# Binder chemistry at a greasy strand flanked by lysines and a glutamate on QueD

The site on this target mixes two demands. A nonpolar strip of phenylalanine, isoleucine, valine and cysteine rewards close, greasy packing, while the lysines, glutamate, serines and asparagines around it penalize any polar group left without a partner. A binder has to cover the first without mishandling the second. The target is 6-carboxytetrahydropterin synthase QueD from an unclassified Enterococcus, an enzyme of the pathway to queuosine; the binder is an antibody Fv. Structures and outcomes alike are computed here, not measured.

Target sequence: MIITKIFQFDMAHMLDGHDGKCRNLHGHTYKLKTGIKGELIQKGPQKGMVMDYGEIKDIVNENILSKMDHAYIFDKNSNVESEISSILIKNNQKVYCFDERTTAENLSKHIYKILKGKIPNLIFVEVFETPSSSAYFGDYNE

Starting design, VH then VL: VH: EVQLVQSGPELKKPGASVKVSCKASGYDFDVLMLNWVRQAPGQGLEWMGWILMFNGKSTYADDFKGRFVFSLDTSVSTAYLQISSLKAEDTAVYYCERVGRPGNWGQGTLVTVSS VL: DIQVTQSPSSLSASVGDRVTITCITSTDEPFKLNWYQQKPGKVPKLLISGGTTLEPGVPSRFSGSGSGTDFTLTISSLQPEDVATYYCLQTSLDSDTFGQGTKVEIK

Predicted starting complex, target first:
């Protein structure tokens, strides 16, 4: 049985060095879809569930959303992106330091690694930058 | 909760060097920029500059360009202040401070320079 | 170079008095001004960020006001535990500057 839970958060970013519109500072309302595979719980107050949705919510809120929602996410290896981060930090604004380009692909891998350590039965995450564009990452890599 | 723990007091002679450490612990991802601040005995606070904890880029106040060098070891979340060619007027408490909210200060490191 | 003039340099007041401390900056650049408290023998503590925002755990008798070049820290009713030296910090893109400090004492 696979269950899913979807979350939403807002971030601003740029892709320094990109030759299209994404080189400019802009924002997305991201959606994060989590997929968890397992057998139904046989006993106790969670009988008939794979995992309690409230527990998933608490883990994702604590480890992902509390840190990323309404943040400026930036590549620490970019001089321009780092310089912007210093201005934001000095002005008491929320930032998220990333160690590579802030593409949906890299973000999905990053989020999966964090959440997999907290939810062993996590089999995938899917990160949507727009309603029609997403990156999917999981235990199997096709 | 972020904690900033500084190295212990130092007694030095003029002309020597000293290296003060400031280790960020607890929620390391919440400490992205540190100020260094000096307070000579009986004096006010002096801003020395800041360092970015993710790449070591630094800015120095004009009076601290030269003998004062900030550095970083990202593997242990520790910033350093090195003072070369120590002078008696370098005698002070040196603080690290987290830039941002909530505010947080290290406990201070007393550096005493006397012959 | 940004200069910050903090006044008065010291003051003495009775418990319950209203106390005001002023910082005047040499420029009105888009920047933030912070207020710090340093009790005798203690490390400094951030009280107010961004000119007006009270830090968690700071008593509500502290308030910050002002904009542009003129900023004020107010203690609405001075308490014995407020004996300290108070500093403003003006921040800008490339530099920060502390005021000279205001020593507050009880009569």
């Amino acid at each position: 049985m696979i269950i899913t839970k979807i979350f939403q958060f807002d971030m601003a970013h740029m892709l320094d060095g990109h030759d299209g519109k994404c080189r400019n500072l802009h924002g997305h309302t991201y959606k994060l879809k989590t997929g968890i595979k397992g057998e139904l719980i046989q006993k106790g107050p969670q009988k008939g569930m794979v995992m309690d949705y409230g527990e998933i919510k608490d883990i994702v809120n604590e480890n992902i959303l509390s840190k990323m929602d309404h943040a400026y996410i930036f590549d620490k290896n970019s001089n321009v992106e780092s310089e912007i981060s210093s201005i934001l930090i000095k002005n008491n604004q929320k930032v998220y330091c990333f160690d590579e380009r802030t593409t949906a692909e890299n973000l999905s891998k990053h989020i999966y690694k964090i959440l997999k350590g907290k939810i062993p039965n996590l089999i995938f995450v899917e990160v949507f930058e727009t309603p029609s564009s997403s990156a999917y990452f999981g235990d199997y890599n096709e | 909760e972020v904690q900033l723990v500084q190295s212990g007091p130092e007694l030095k002679k003029p002309g020597a060097s000293v290296k003060v450490s400031c280790k960020a612990s607890g929620y390391d991802f919440d400490v992205l920029m540190l100020n260094w601040v000096r307070q000579a005995p009986g004096q006010g606070l002096e801003w020395m500059g800041w360092i970015l904890m993710f790449n070591g880029k630094s800015t120095y106040a004009d009076d601290f360009k030269g003998r004062f060098v900030f550095s970083l070891d990202t593997s242990v979340s520790t910033a350093y202040l090195q003072i070369s060619s120590l002078k008696a007027e370098d005698t002070a408490v040196y603080y690290c401070e987290r830039v941002g909210r909530p505010g947080n200060w290290g406990q201070g490191t007393l550096v005493t320079v006397s012959s | 170079d940004i200069q910050v003039t903090q006044s008065p340099s010291s003051l003495s007041a009775s418990v319950g008095d209203r106390v005001t401390i002023t910082c005047i900056t040499s420029t009105d650049e888009p920047f933030k001004l912070n207020w710090y408290q340093q009790k005798p023998g203690k490390v400094p503590k951030l009280l107010i960020s961004g000119g007006t925002t009270l830090e968690p755990g700071v008593p509500s008798r502290f308030s910050g006001s002002g904009s542009g070049t003129d900023f004020t820290l107010t203690i609405s009713s001075l308490q014995p535990e407020d004996v300290a030296t108070y500093y403003c910090l003006q921040t800008s893109l490339d530099s920060d500057t502390f005021g000279q400090g205001t020593k507050v004492e009880i009569k």

Numbering runs sequentially along each chain, not by an antibody scheme. In the starting model, VH F54 packs on the target's F74, K76, S82 and C97, while VH L32, M33 and V99 gather around the target's I89. VH K57 forms a salt bridge with the target's E83, and VL D96 forms one with the target's K90. VL S92 gives that same lysine a backbone hydrogen bond, and VL L93 covers the target's I87. This design is the first reference.

## VL K32->A + VL L93->F

With VL K32->A + VL L93->F in place, the predicted affinity flag reads down, and the reference stays. Both positions are in the light-chain loops. A32 brushes the target's N91 as K32 did, and F93 still packs on I87 of the target. Elsewhere, VH L32 loses the target's I89, while VH D30, V31 and W50 pick up C97, V95 and S86. The contacts do not show which mutation is at fault.

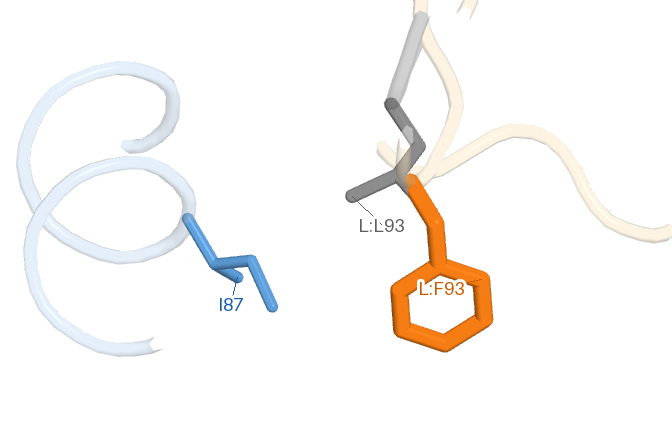
Close-up of VL L93->F with the target's I87; the old side chain is gray, the new one orange and the target blue. Only one of the repeated predictions is pictured each time, with dashes for its possible hydrogen bonds; a bond that most other predictions lack is treated as absent in the text.

## VH N55->P

With VH N55->P, the binder is expected to bind the target much worse, so the reference stands. N55, in CDR-H2, lightly touches the target's K76 and S82. P55 packs on the target's N79 instead, and the neighboring F54 loses the target's F74. A likely reason is that proline, rigid and without a polar side-chain group, disturbs the loop that presents F54.

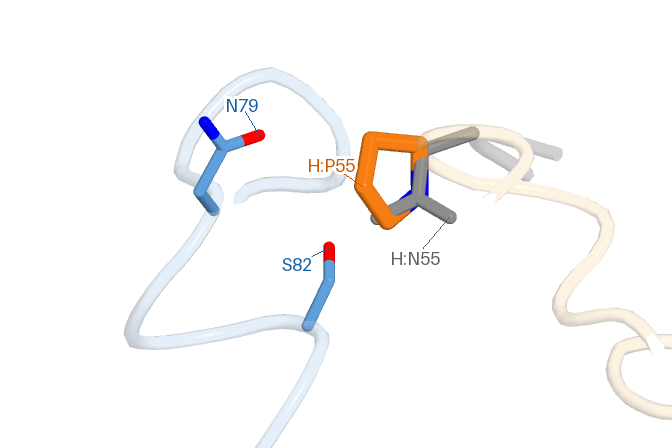
Close-up of VH N55->P, with the old binder laid onto the new pose, beside the target's N79 and S82.

## VH F54->G + VH V99->I

Against the reference, VH F54->G + VH V99->I is predicted to lose heavily on binding, and it is dropped. F54 spans the target's F74, K76, S82 and C97; V99, in CDR-H3, sits on the target's I89. The model finds no dependable placement for the mutated binder. Glycine has no side chain to replace the aromatic ring, which probably matters, but the pair leaves the part played by I99 open.

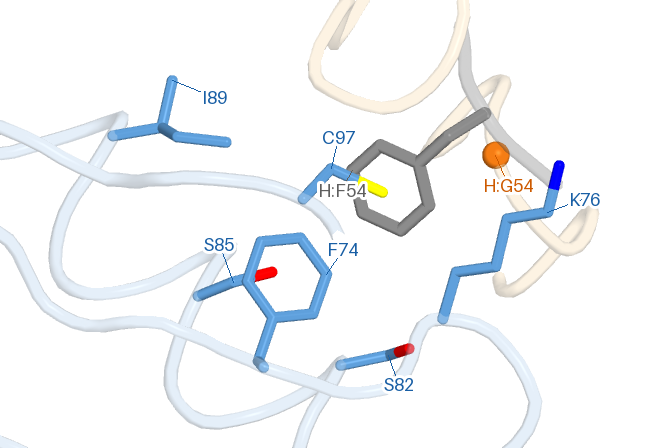
Close-up of VH F54->G with the target's F74, K76, S82, S85, I89 and C97.

## VH N55->Y + VH R101->L

The design carrying VH N55->Y + VH R101->L is predicted to underperform the reference, which is kept. Y55 gains packing on the target's S82. At the tip of CDR-H3, L101 still packs on the target's N92, but the backbone hydrogen bond that R101 made to that asparagine is gone. That lost bond may contribute, though the two mutations cannot be separated.

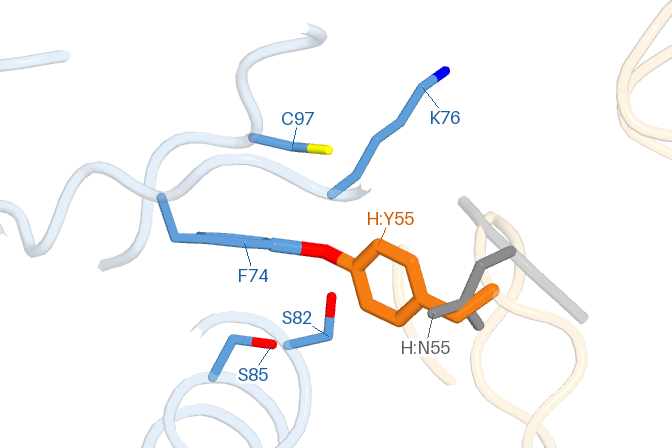
Close-up of VH N55->Y with the target's F74, K76, S82, S85 and C97.

## VH F54->E

For VH F54->E, the predicted direction of binding is steeply downward, and the reference remains. Here position 54 changes alone. The phenylalanine's packing on the target's F74, K76, S82 and C97 gives way to a model with no trustworthy docked arrangement. The probable cause is that a charged carboxylate is a poor substitute for an aromatic ring against F74 and C97, even with the target's K76 nearby.

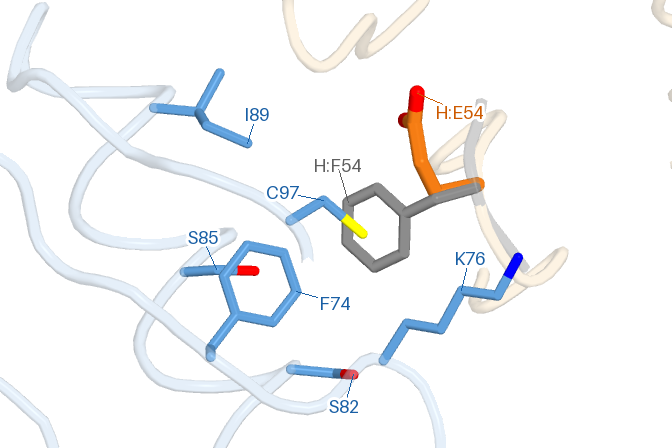
Close-up of VH F54->E with the target's F74, K76, S82, S85, I89 and C97.

## VH L52->I

As a result of VH L52->I, predicted affinity holds about level, and the mutation is not carried forward. L52 packs on the target's S86 from CDR-H2; I52 only grazes it. VH L32 loses the target's I89 and VH K57 loses its salt bridge with E83, while VH V31 gains V95 and VH F54 gains S85 and I89. These gains and losses may roughly cancel, since both side chains at 52 are nonpolar and similar in size.

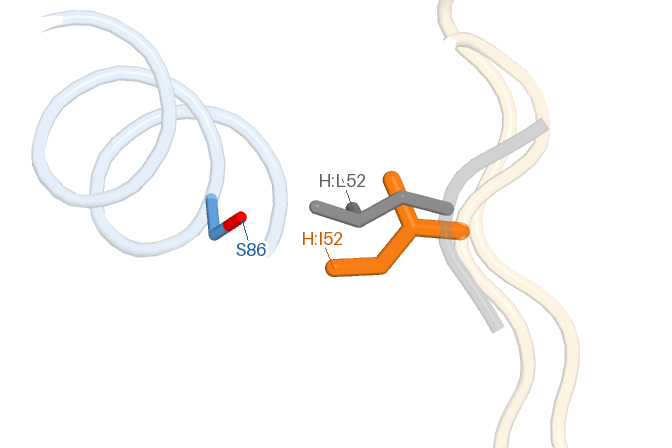
Close-up of VH L52->I with the target's S86.

## VL K32->L

With VL K32->L, the affinity flag is predicted to read up, and this design becomes the new reference. K32 in CDR-L1 only skims the target's N91, whereas L32 packs on both N91 and N92. Next to it, VL F31 now packs on the target's K90 and N91, and VL L93 adds S86; VH L52 is left with only a light touch on S86. An uncharged, nonpolar side chain seems to cover this edge more fully than lysine does.

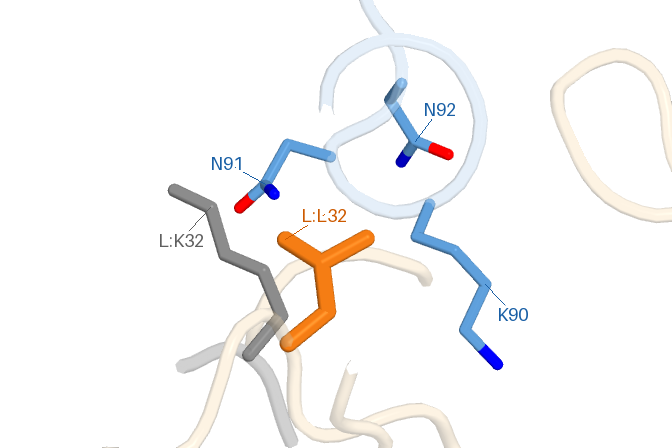
Close-up of VL K32->L with the target's K90, N91 and N92.

## VH L52->R

With VH L52->R in place, the binder is modelled as binding the target much worse, so L52 stays. On paper R52 does well, with a salt bridge to the target's E83 and a hydrogen bond to S86. But VH L32 loses the target's I89, and both VH M33 and VL F31 lose K90, despite new contacts from VH D30, V31 and W50. The new polar bonds probably do not repay the packing given up around them.

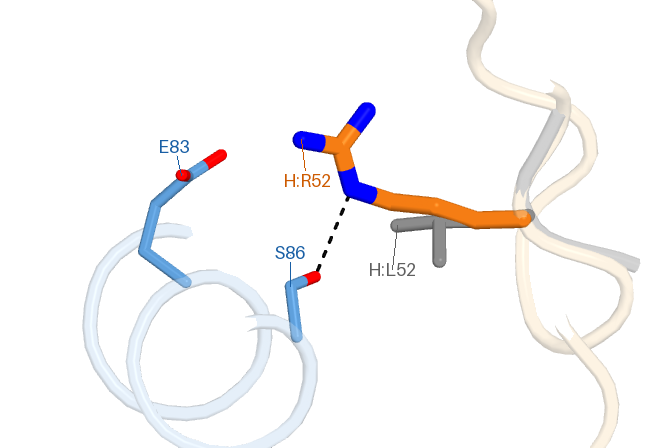
Close-up of VH L52->R with the target's E83 and S86.

## VH M33->E + VL T91->D

Against the reference, VH M33->E + VL T91->D is expected to lose on binding by a wide margin, and neither mutation is kept. M33 packs on the target's S86, I89 and K90, and VL T91 lies lightly against K90. With both acids present, the model gives no reliable pose. Placing a charge where methionine met I89 is a plausible cost, but the pairing hides each mutation's share.

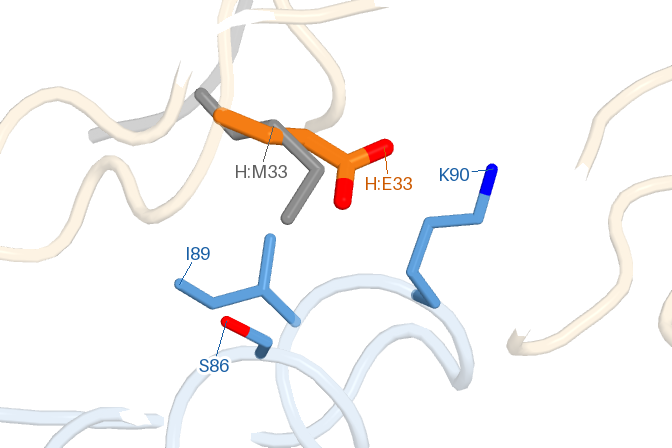
Close-up of VH M33->E, with the variant laid onto the earlier design's pose, beside the target's S86, I89 and K90.

## VL T91->V

The VL T91->V design is predicted to underperform the reference, which is unchanged. V91 touches the target's K90 as lightly as T91 did, but VL L93 loses its packing on the target's S86. Valine is close to threonine in size and lacks the hydroxyl, so the loss of that polar group beside a lysine may be what counts.

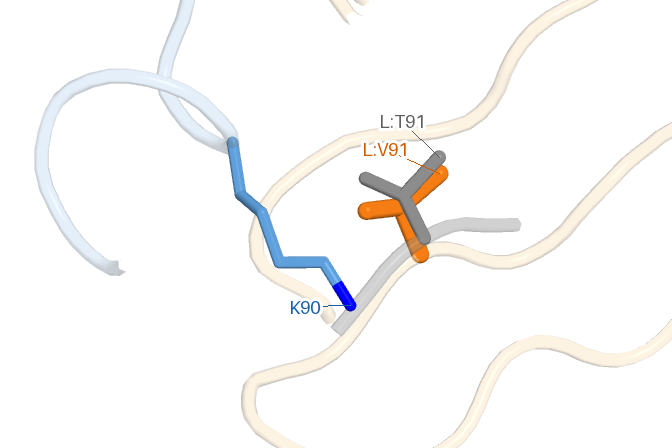
Close-up of VL T91->V with the target's K90.

## VH V99->L

For VH V99->L, the predicted direction of binding is sharply downward, and V99 is retained. The valine packs on the target's I89; with leucine there, no docked arrangement can be trusted. Since both side chains are nonpolar, the likelier problem is leucine's extra bulk in a tight spot.

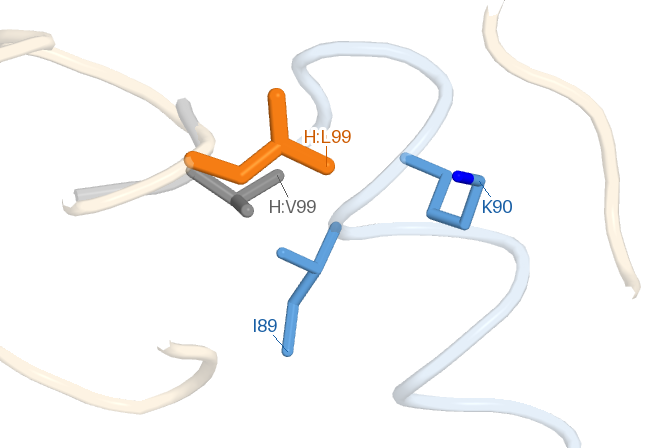
Close-up of VH V99->L with the target's I89 and K90.

## VH R101->K

As a result of VH R101->K, computed affinity stays about the same, and the reference keeps its arginine. K101 packs on the target's N92 as R101 did, and VH L32 gains C97. The two side chains are both long and positively charged, which probably explains why they are interchangeable here.

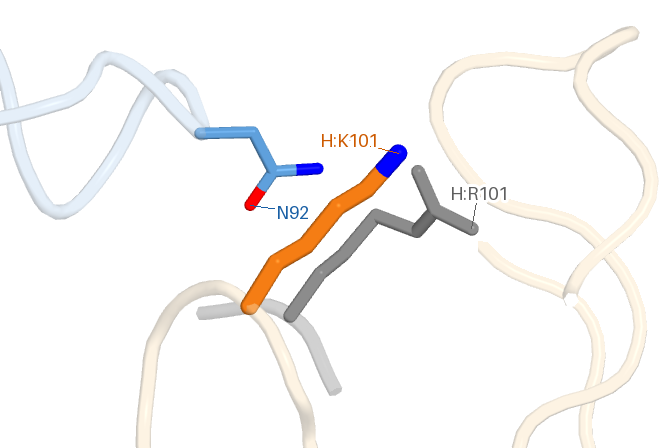
Close-up of VH R101->K with the target's N92.

## VL F31->V + VL L93->F

With VL F31->V + VL L93->F, the predicted affinity flag reads far down, and both mutations are dropped. F31 covers the target's I87, K90 and N91, and V31 holds none of them steadily. F93 makes a backbone hydrogen bond to the target's K90, but the packing of L93 on S86 and I87 is gone. Valine is probably too small to do the work of the F31 ring, though F93 may share the blame.

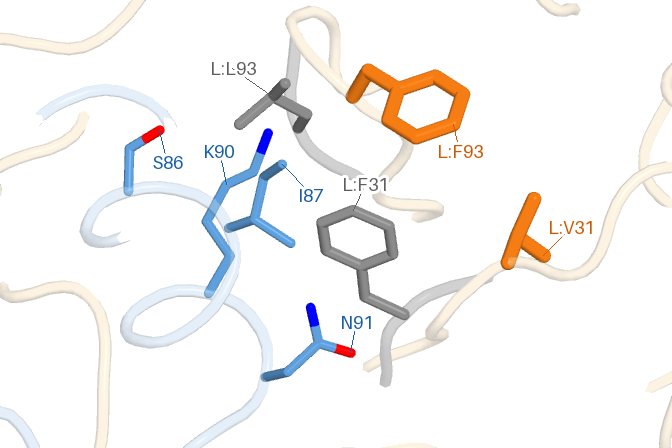
Close-up of VL F31->V + VL L93->F with the target's S86, I87, K90 and N91.

## VL L32->I

With VL L32->I in place, the binder is predicted to bind the target much worse, and L32 remains. I32 keeps the target's N91 but loses N92, and the neighboring F31 no longer packs on K90 or N91. VH V99 and VL T91 both gain contacts with K90, without rescuing the design. Leucine and isoleucine are equally greasy, so side-chain shape is the probable difference.

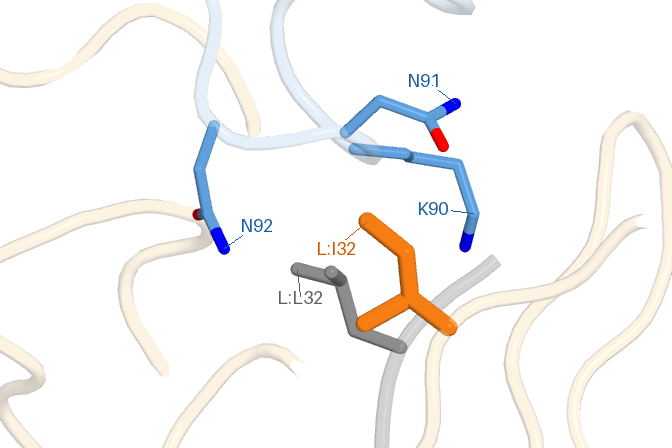
Close-up of VL L32->I with the target's K90, N91 and N92.

## VL P30->M

Against the reference, VL P30->M is likely to win on binding, and it is carried forward. Neither P30 nor M30, in CDR-L1, holds a steady contact with the target, and no other contact changes. The contacts therefore do not explain the gain.

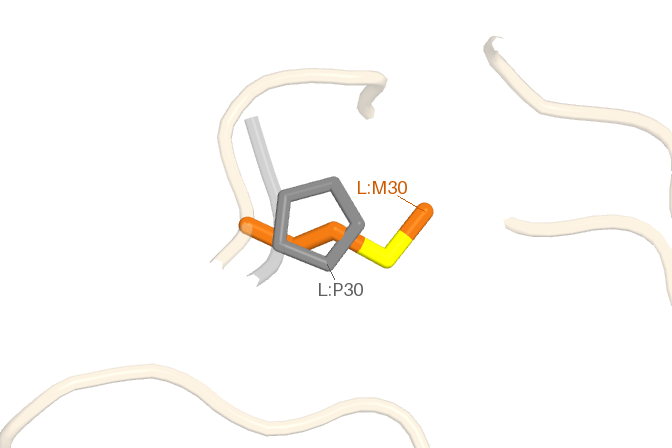
Close-up of VL P30->M, where no target residue is close enough to be drawn.

## VH L52->Q

The VH L52->Q design is predicted to fall far short of the reference, so L52 stays again. Q52 gains a hydrogen bond to the target's S86, and VH V31 and F54 reach V95 and I89. In exchange, VH L32 loses I89, VH M33 loses K90 and VH F54 loses K76. As with arginine at this position, one more polar bond seems a poor return for disrupted packing.

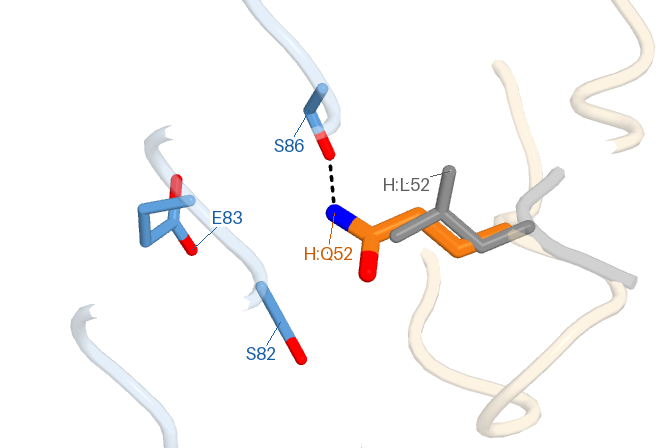
Close-up of VH L52->Q with the target's S82, E83 and S86.

## VH F29->I + VL S92->R

For VH F29->I + VL S92->R, the predicted direction of binding is upward, and the pair joins the reference. Position 29 has no steady target contact before or after. R92 keeps the backbone hydrogen bond to the target's K90 that S92 made, and its side chain adds no listed contact. The contacts account for neither mutation's share.

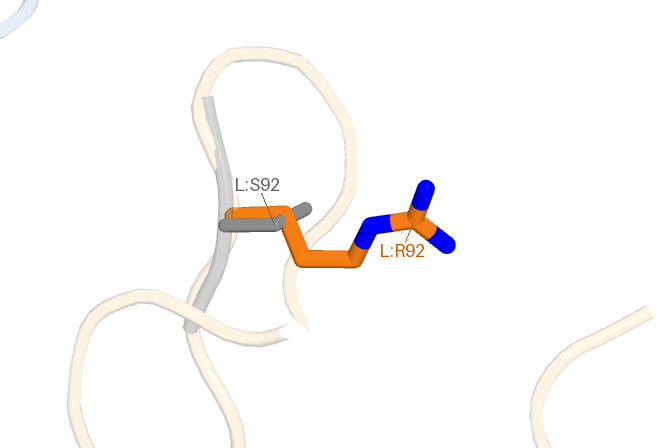
Close-up of VL S92->R, where no target residue is close enough to be drawn.

## The best design

The best design overall is this latest reference, which combines VL K32->L, VL P30->M, VH F29->I and VL S92->R. It is predicted to bind far better than the starting design, with a confidently modelled interface. One blemish is VH D28, which lies close to the target's E62, a like charge.

Final design, VH then VL: VH: EVQLVQSGPELKKPGASVKVSCKASGYDIDVLMLNWVRQAPGQGLEWMGWILMFNGKSTYADDFKGRFVFSLDTSVSTAYLQISSLKAEDTAVYYCERVGRPGNWGQGTLVTVSS VL: DIQVTQSPSSLSASVGDRVTITCITSTDEMFLLNWYQQKPGKVPKLLISGGTTLEPGVPSRFSGSGSGTDFTLTISSLQPEDVATYYCLQTRLDSDTFGQGTKVEIK

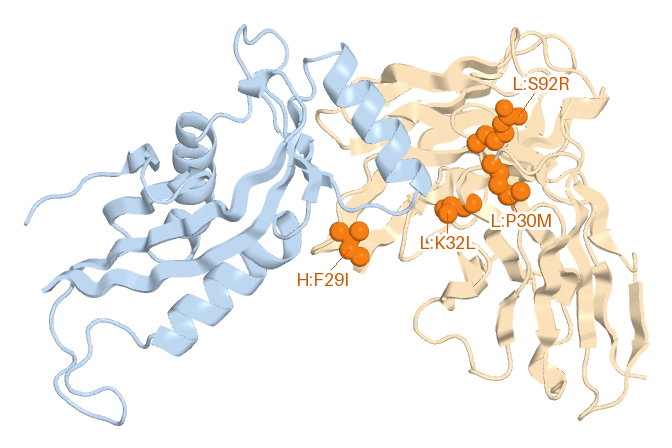
The whole final complex, with the target pale blue, the binder pale orange and the side chains that differ from the start shown as orange spheres.

## What this target wants from a binder

The predictions favor a nonpolar core set precisely in place. VH 54 wants a large aromatic side chain across the target's F74 and C97: glutamate alone is heavily penalized, and glycine fails in company with another mutation. VH 99 wants valine against I89, since leucine is too much; isoleucine was tried only alongside the loss of F54. VH 52 tolerates leucine or isoleucine but not arginine or glutamine, whatever polar bonds they gain. Methionine serves well at VH 33, where glutamate was tested only in a failing pair.

On the light chain, position 32 favors leucine over both lysine and isoleucine. F31 appears valuable beside the target's K90, and L93 beside I87, but the evidence against their replacements comes from paired mutations. Threonine is preferred to valine at VL 91.

Around that core, polar groups should answer the target's own. VL D96 pairs with K90 and VH K57 with E83, though neither was varied. A long, positively charged residue suits VH 101 near N92. Proline at VH 55 is best avoided. The gains from VL P30->M and from the VH F29->I + VL S92->R pair are a reminder that positions without an evident new contact can still matter in the predictions, for reasons the contacts leave open.